Mutational analysis of a minibinder against YgaV

An arginine, projecting from a helix among hydrophobic side chains, is the most distinctive residue of the site examined on YgaV, a putative HTH-type transcriptional regulator from Corynebacterium. The target sequence may represent a single domain, and the binder was a helical protein of 68 residues. All structures and changes in binding described here were computed, and none was measured.

Target: MRPPLQRQSPPAAKPQCCPLADEALSQEDLNHYAHIFKALGDPNRLSIISRIAADGCRKVTAADLQCFTGTSQATVSHHLAKLQEAGLLHAEREGRTLRYSVVPEVFAQLRTILAIGSFGEG

Starting design: SPAEREARELVRQLERLERRAIRKGKSPEIIADIRSLIRLARKYPDSGAVRAYVALMIIILKVLVNSQ

Computed backbone of the complex, before any changes:
């Protein structure tokens, strides 16, 4: 016999505060984030972002990062271009040089999508 | 152990980031996220997955705290 209905309880009316993150990501959003994660899936590119953030998010050139990375300027420029293509950095031309800065809105998007499952225990 | 030392270093980075975020007047949501990461890293200091997640979130949150 199923237990006599000691219904446990009717907490039925208490939806746990459902964050709007209940909805699945659209295919466009999945493609967007997959592209970003592919760009971040390289230790040199993670190191570049980490160094820029540690230096107060100041604008940088490939030359600024060349000494830090210990690699050729062509290699650094390649990594910066990949980060720009993913939207993580913005490039501005200054004479013959490109200066790169973080795009905070994309990092805010990453915070939102990565944080959803981790903070439910609060 | 090396894992526990790494987890403690991540916690120290998060604590510095929390103080900076408060000083710069960042939103309560960013500050709450930093605090939740501290609790997570302390709760599971031996978990490599937790350390990897926390390390990535530190990079992201440093950008958000320092970009303004």
């Amino acid at each position: 016999m199923r237990p006599p209905l000691q219904r446990q309880s009717p907490p039925a009316a208490k939806p746990q505060c459902c964050p709007l993150a209940d909805e699945a990501l659209s295919q466009e959003d999945l493609n967007h984030y997959a592209h970003i994660f592919k760009a971040l899936g390289d230790p040199n590119r993670l190191s570049i972002i980490s160094r820029i953030a540690a230096d107060g998010c100041r604008k940088v050139t490939a030359a600024d990062l060349q000494c830090f990375t210990g690699t050729s300027q062509a290699t650094v420029s390649h990594h910066l271009a990949k980060l720009q293509e993913a939207g993580l950095l913005h490039a501005e031309r200054e004479g013959r040089t490109l200066r790169y800065s973080v795009v905070p809105e994309v990092f805010a998007q990453l915070r939102t999508i990565l944080a959803i499952g981790s903070f439910g225990e609060g | 152990s090396p894992a526990e030392r790494e987890a403690r270093e991540l916690v120290r980075q998060l604590e510095r980031l929390e103080r900076r975020a408060i000083r710069k007047g960042k939103s309560p949501e960013i500050i709450a996220d930093i605090r939740s990461l501290i609790r997570l890293a302390r709760k599971y200091p031996d978990s490599g997955a937790v350390r990897a997640y926390v390390a990535l979130m530190i990079i992201i949150l440093k950008v958000l705290v320092n970009s303004q």

In the starting model, that arginine, R111, formed a salt bridge with D33 in the binder's second helix. The binder's third helix lay across target residues I49, S50, A53, F107, L110 and L114. Each variant was made from the running best and compared with it. Mutated positions always belong to the binder.

1. L64->S replaced a third-helix leucine that rested against F107, A108 and R111 of the target. The variant ranked worse and was set aside. Serine only grazed R111, and binder L56 lost its contact with target L114. The small, polar side chain probably left uncovered a surface that leucine had shielded from water.

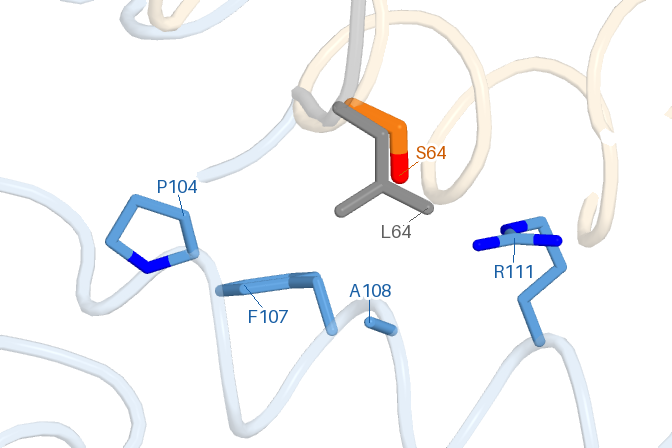
L64->S beside target P104, F107, A108 and R111, with the old side chain in gray, the new one in orange and target residues in blue. These views use one predicted model apiece and draw its polar contacts as dashes; the text follows the consensus of the predictions, so the two can differ.

2. L37->N altered a second-helix position with no persistent target contact. The calculation favored the mutation, and this variant became the running best. Asparagine made no persistent contact either, so the contacts offered no explanation for the gain.

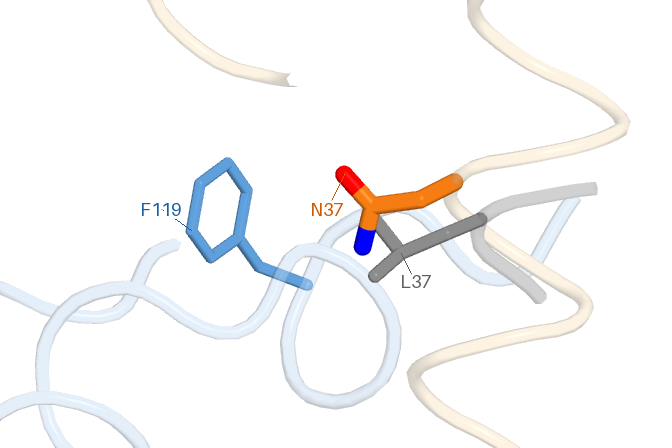
L37->N, shown with target F119.

3. E18->L + D46->R + K62->A combined changes in the first helix, a loop and the third helix. Of the original residues, only K62 reached the target, brushing A53. Predicted binding was stronger, and all three mutations were carried forward. Alanine kept the marginal contact, while the other two positions still made no lasting ones. Neither the cause nor the responsible mutation could be identified.

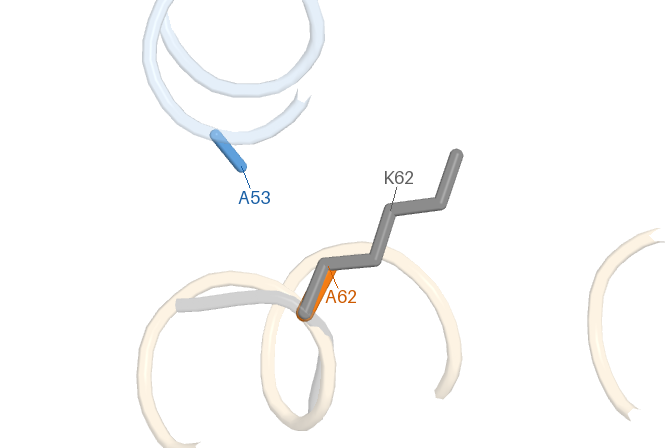
K62->A next to target A53.

4. E9->R + K43->R changed residues in the first and second helices, neither in regular contact with the target. This variant ranked better and became the running best. Neither arginine engaged the target. The binder's charge had become more positive, as in the preceding variant, but an electrostatic benefit remained conjecture.

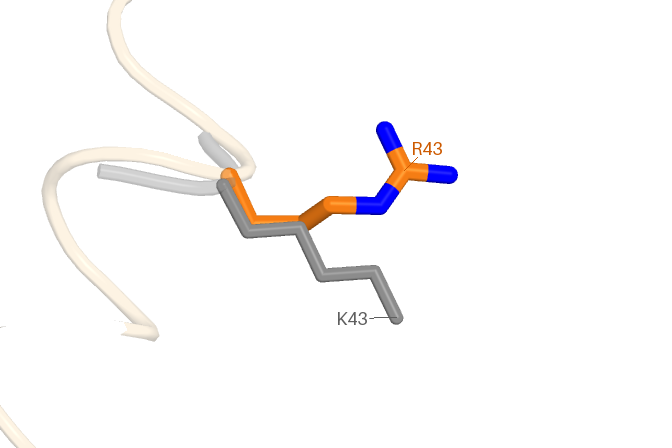
K43->R, with no target residue near enough to be drawn.

5. E29->Q + I60->N affected a second-helix glutamate at the fringe of target R111 and a third-helix isoleucine seated against F107, L110 and R111. The modelled interface deteriorated sharply, and the pair was discarded. Glutamine retained the glancing contact, whereas asparagine touched only R111. Placing a polar amide at a hydrophobic patch was the likelier cause, although it was not tested alone.

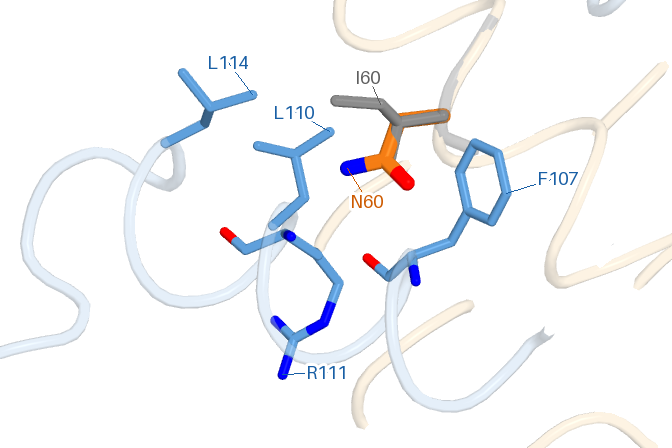
I60->N among target F107, L110, R111 and L114.

6. L40->E + L64->W + S67->G altered three contact positions. Binder L40, in the second helix, lay against target I116 and F119; L64 covered F107, A108 and R111; and S67, in the terminal loop, met C57 and P104. The combination was strongly disfavored and was dropped. No reliable binding arrangement emerged, so new contacts could not be assigned. A charge beside hydrophobic residues, a bulky tryptophan or a more flexible terminus might each have contributed.

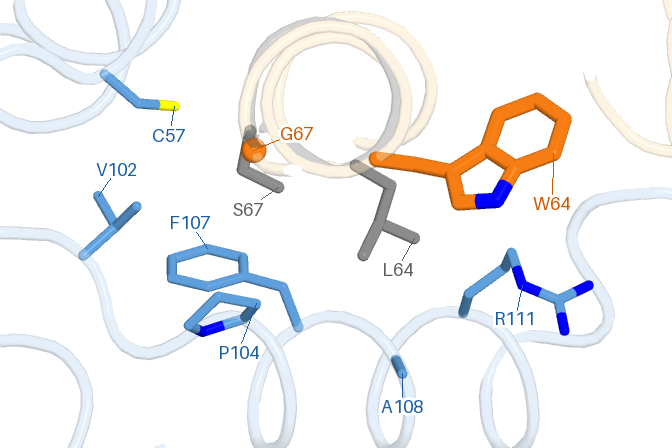
L64->W and S67->G, with target C57, V102, P104, F107, A108 and R111.

7. L64->N again replaced the leucine facing target F107, A108 and R111. The mutation was predicted to be deleterious and was not kept. Asparagine hydrogen-bonded to the F107 backbone and touched R111, which binder I30 now also reached. However, binder I60 lost its contact with F107, and binder L40 lost F119. Together with the serine result, this suggested a preference for nonpolar packing that a hydrogen bond could not satisfy.

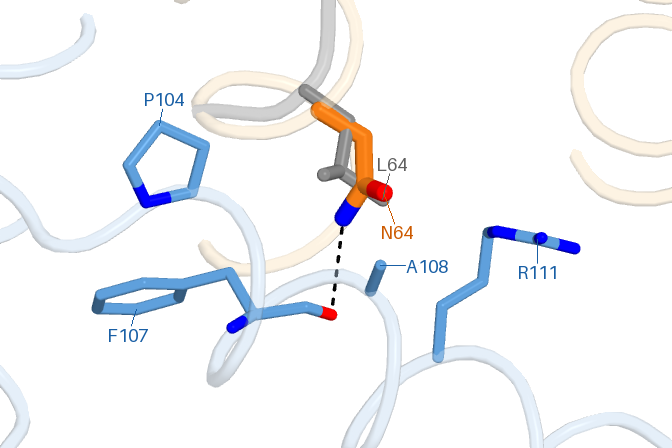
L64->N facing target P104, F107, A108 and R111.

8. L40->K + Y53->K + L61->I replaced the leucine against target I116 and F119, along with two third-helix residues. Y53 had hydrogen-bonded to the target's L114 backbone and leaned on L114 and I116, while L61 had flanked R111. The variant ranked worse, leaving the running best unchanged. Binder K40 hydrogen-bonded to target S118 and touched E121, and K53 kept the backbone bond without the tyrosine's packing. I61 scarcely reached R111, and binder S67 lost target P104. The new polar contacts apparently failed to repay the lost hydrophobic ones.

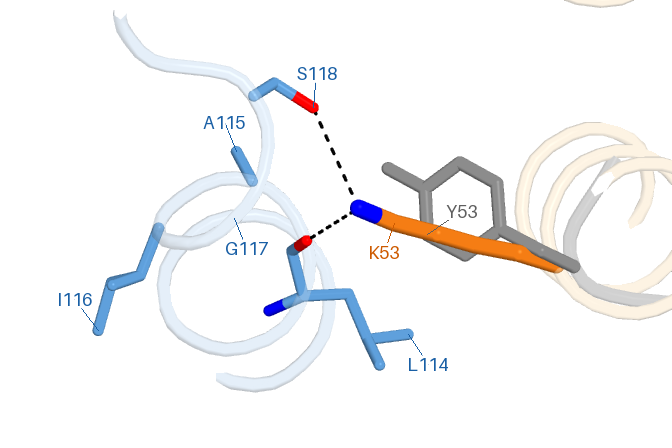
Y53->K alongside target L114, A115, I116, G117 and S118.

9. I60->G + L61->M changed neighboring residues, the first contacting target F107, L110 and R111 and the second R111 alone. Predicted binding was much weaker, and neither mutation was retained. The binder could not be placed with confidence. Glycine removes the side chain and destabilizes helices, making it the more plausible culprit, though methionine could not be excluded.

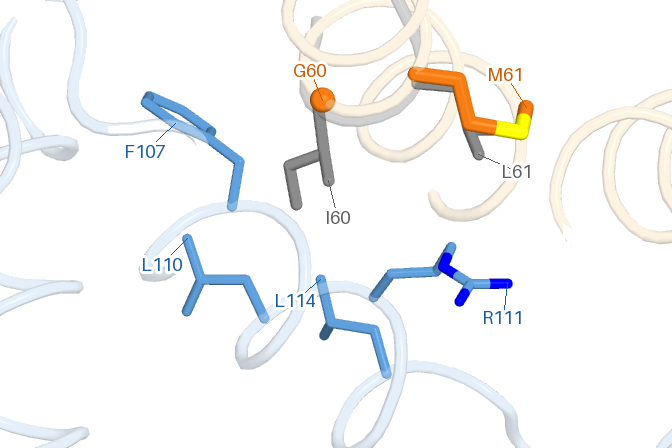
I60->G and L61->M, with target F107, L110, R111 and L114.

10. S1->G changed the binder's first residue, which had no sustained target contact. The mutation was predicted to be neutral and was not adopted. Glycine likewise made no contact, as might be expected of a terminus away from the interface.

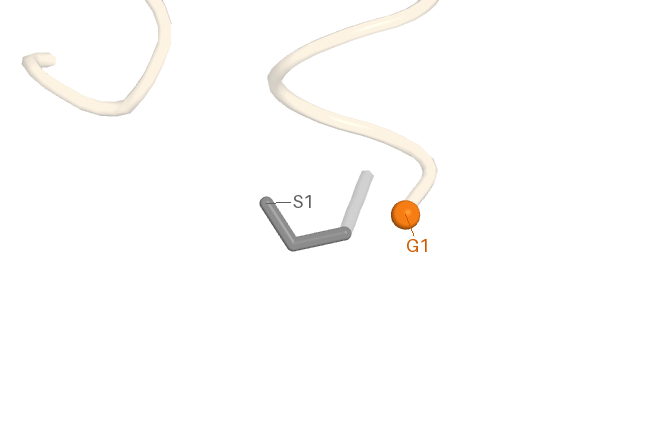
S1->G, with no target residue within drawing range.

11. D33->Y + L40->I + L56->F replaced the salt-bridge partner of target R111, the leucine against I116 and F119, and a third-helix leucine that skimmed L114. The variant ranked far worse and was abandoned. Tyrosine lay against R111 and A115, isoleucine kept only F119, and phenylalanine reached the target's F37, L40, L46 and L114. Binder E29 took over the salt bridge, and binder M57 gained contact with R111. These additions evidently did not compensate, perhaps because the original charge pairing and leucine shapes fitted better.

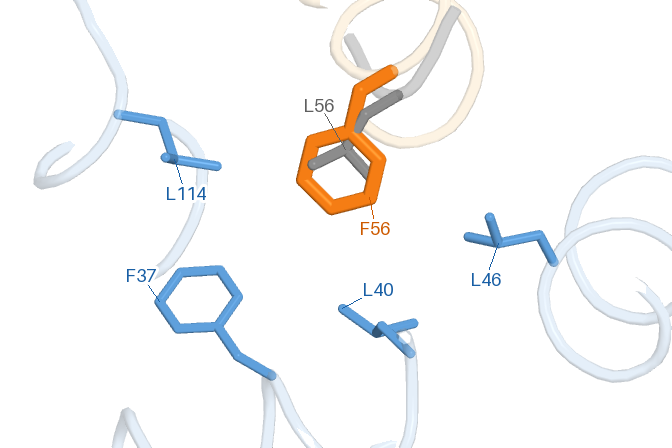
L56->F among target F37, L40, L46 and L114.

12. E29->D + I30->L + I60->L made conservative changes to two second-helix residues bordering target R111 and to the isoleucine against F107, L110 and R111. The calculation strongly disfavored the set, which was not carried forward. D29 made a backbone hydrogen bond with R111 and L30 settled against that arginine, while L60 kept F107 and L110 but lost R111. Shape may therefore matter at position 60 as well as hydrophobicity, although the other mutations confounded this reading.

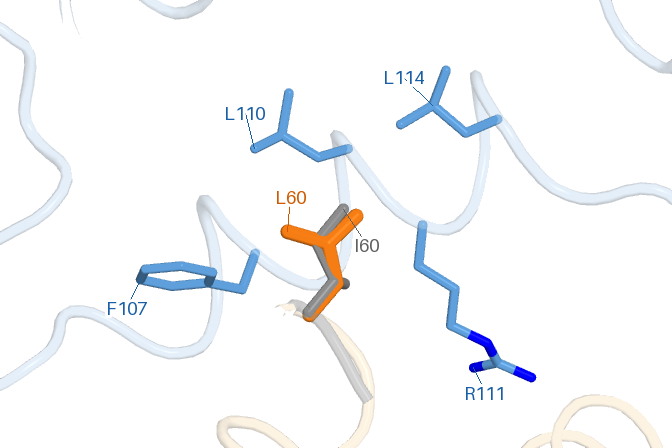
I60->L beside target F107, L110, R111 and L114.

13. L64->M + N66->S altered the leucine over target F107, A108 and R111 and a third-helix asparagine that hydrogen-bonded to the A53 backbone and touched G56. The modelled interface deteriorated, so the running best stood. Methionine preserved the leucine's contacts, and serine kept the hydrogen bond while lying against A53, G56 and C57. No lost contact accounted for the decline.

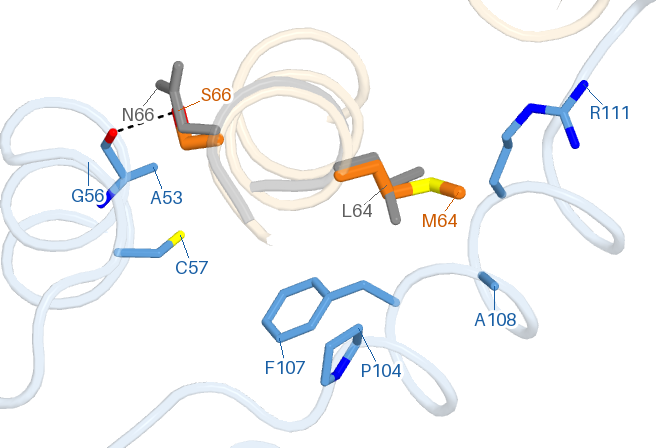
L64->M and N66->S, with target A53, G56, C57, P104, F107, A108 and R111.

14. L56->R replaced the leucine in light contact with target L114. Predicted binding became much weaker, and the mutation was rejected. Arginine found no stable partner on the target. Since phenylalanine at this position had reached a cluster of hydrophobic target residues, the likely problem was a charge directed toward nonpolar surroundings.

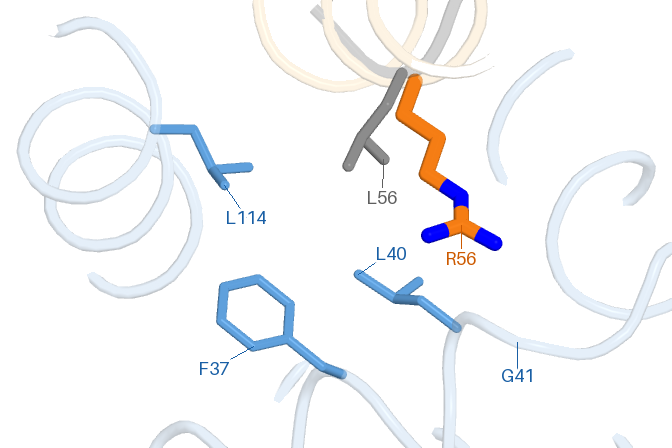
L56->R near target F37, L40, G41 and L114.

15. S1->G + R42->K paired the terminal mutation with one in the second helix, both at positions without consistent target contacts. The ranking was essentially unchanged, and neither was kept. The new residues also stayed clear of the target, and lysine conserved the positive charge.

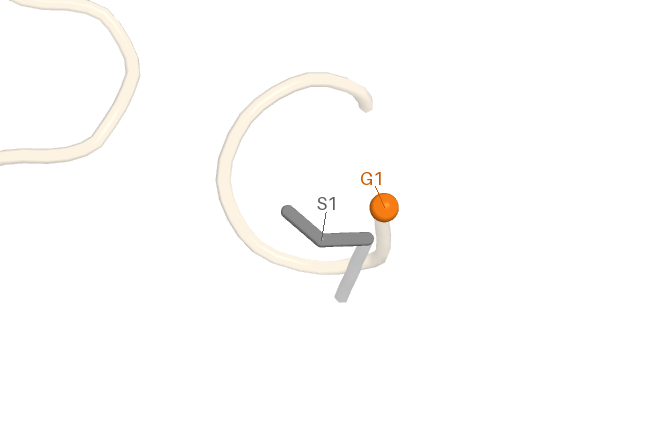
S1->G, which has no target residue close enough to show.

16. L56->N + I59->P + L64->I changed three third-helix residues. L56 had grazed target L114, I59 had rested on L46, I49 and S50, and L64 had covered F107, A108 and R111. The variant was predicted to be highly deleterious and was discarded. The calculation yielded no dependable complex. Proline probably disrupted the main binding helix, and a polar residue at position 56 may have added to the damage.

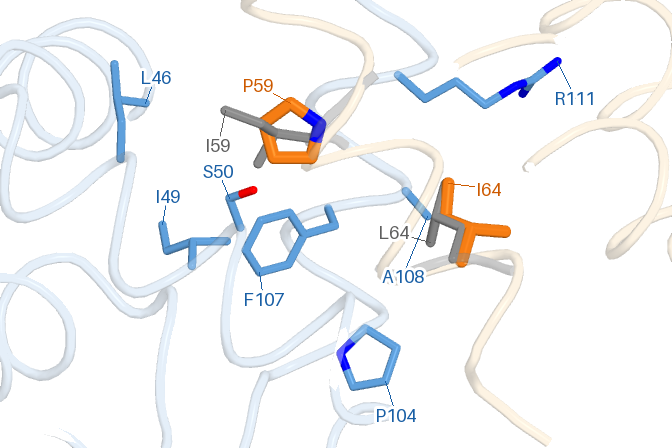
L64->I and I59->P laid onto the earlier design's pose, with target L46, I49, S50, P104, F107, A108 and R111.

17. L64->F + S67->W substituted the leucine against target F107, A108 and R111 and the serine against C57 and P104. The pair ranked much worse and was not retained. Both aromatic residues preserved those contacts, and tryptophan added V102. Binder I30 gained target R111 and binder V63 gained C57, but binder N66 lost G56. The added bulk may have shifted the end of the helix, though the contacts alone explained little of so large a decline.

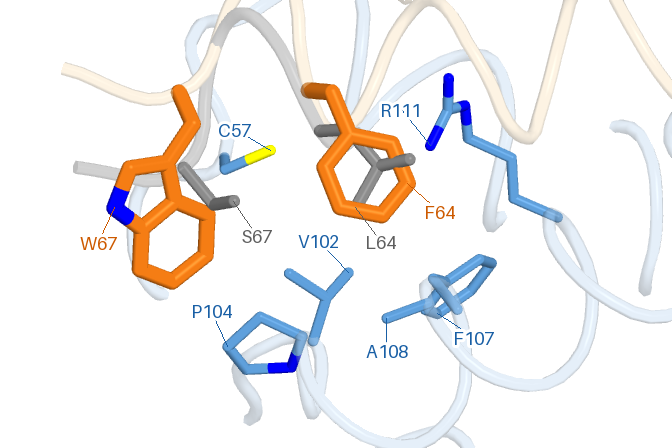
L64->F and S67->W, with target C57, V102, P104, F107, A108 and R111.

18. L64->I changed only the leucine facing target F107, A108 and R111. Predicted binding was about the same, and the running best was retained. Isoleucine maintained the same contacts, and binder I30 gained one with R111. An aliphatic residue of equal size thus appeared sufficient, pointing to the other mutations as the source of the decline in variant 16.

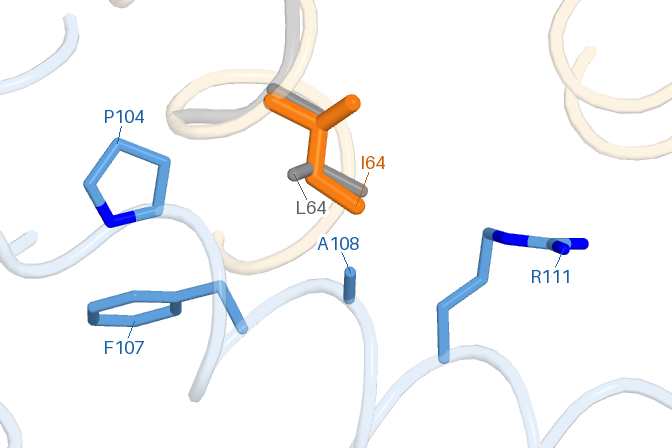
L64->I against target P104, F107, A108 and R111.

The best design overall was variant 4, which carried E9->R + E18->L + L37->N + K43->R + D46->R + K62->A. It ranked far better than the starting design, and its interface was predicted with confidence. None of these positions made more than a marginal target contact, so the basis of the improvement remained unresolved.

Final design: SPAEREARRLVRQLERLLRRAIRKGKSPEIIADIRSNIRLARRYPRSGAVRAYVALMIIILAVLVNSQ

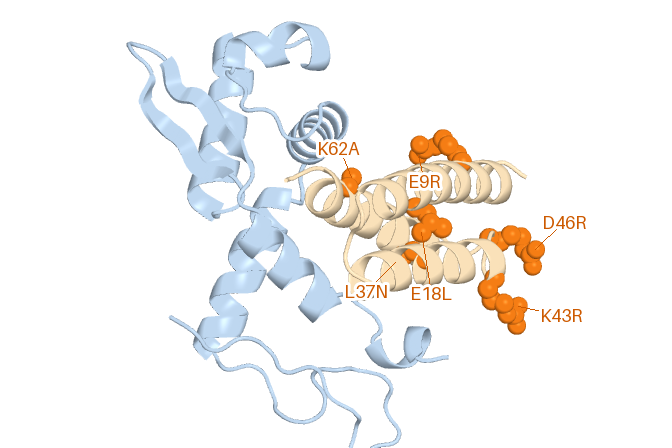
The whole final complex, with the target in pale blue, the binder in pale orange and side chains that differ from the start as orange spheres.

The predictions favored an intact third helix presenting medium-sized aliphatic side chains to the target. Binder I60 and L64 covered the patch around target F107 and R111, supported by L61 and V63, while I59 met L46, I49 and S50. Position 64 accepted leucine or isoleucine but fared worse with small or polar replacements, and every variant that changed I60 ranked far worse. Position 56 was best left as leucine despite its slight contact. On the flank, binder L40, Y53 and M57 supplied hydrophobic cover for target L114, I116 and F119. The favored design also retained an acidic D33 opposite R111, backbone hydrogen bonds from Y53 and N66, and a small S67, although none was tested in isolation.

The calculations argued most directly against arginine at position 56 and polar residues at 64. On the less certain evidence of combined mutations, they also disfavored charged residues at 40 and 53, glycine or proline within the third helix, and large aromatic residues at 64 and 67. Additional contacts did not by themselves improve predicted binding; the gains came from changes around an interface whose main residues were preserved.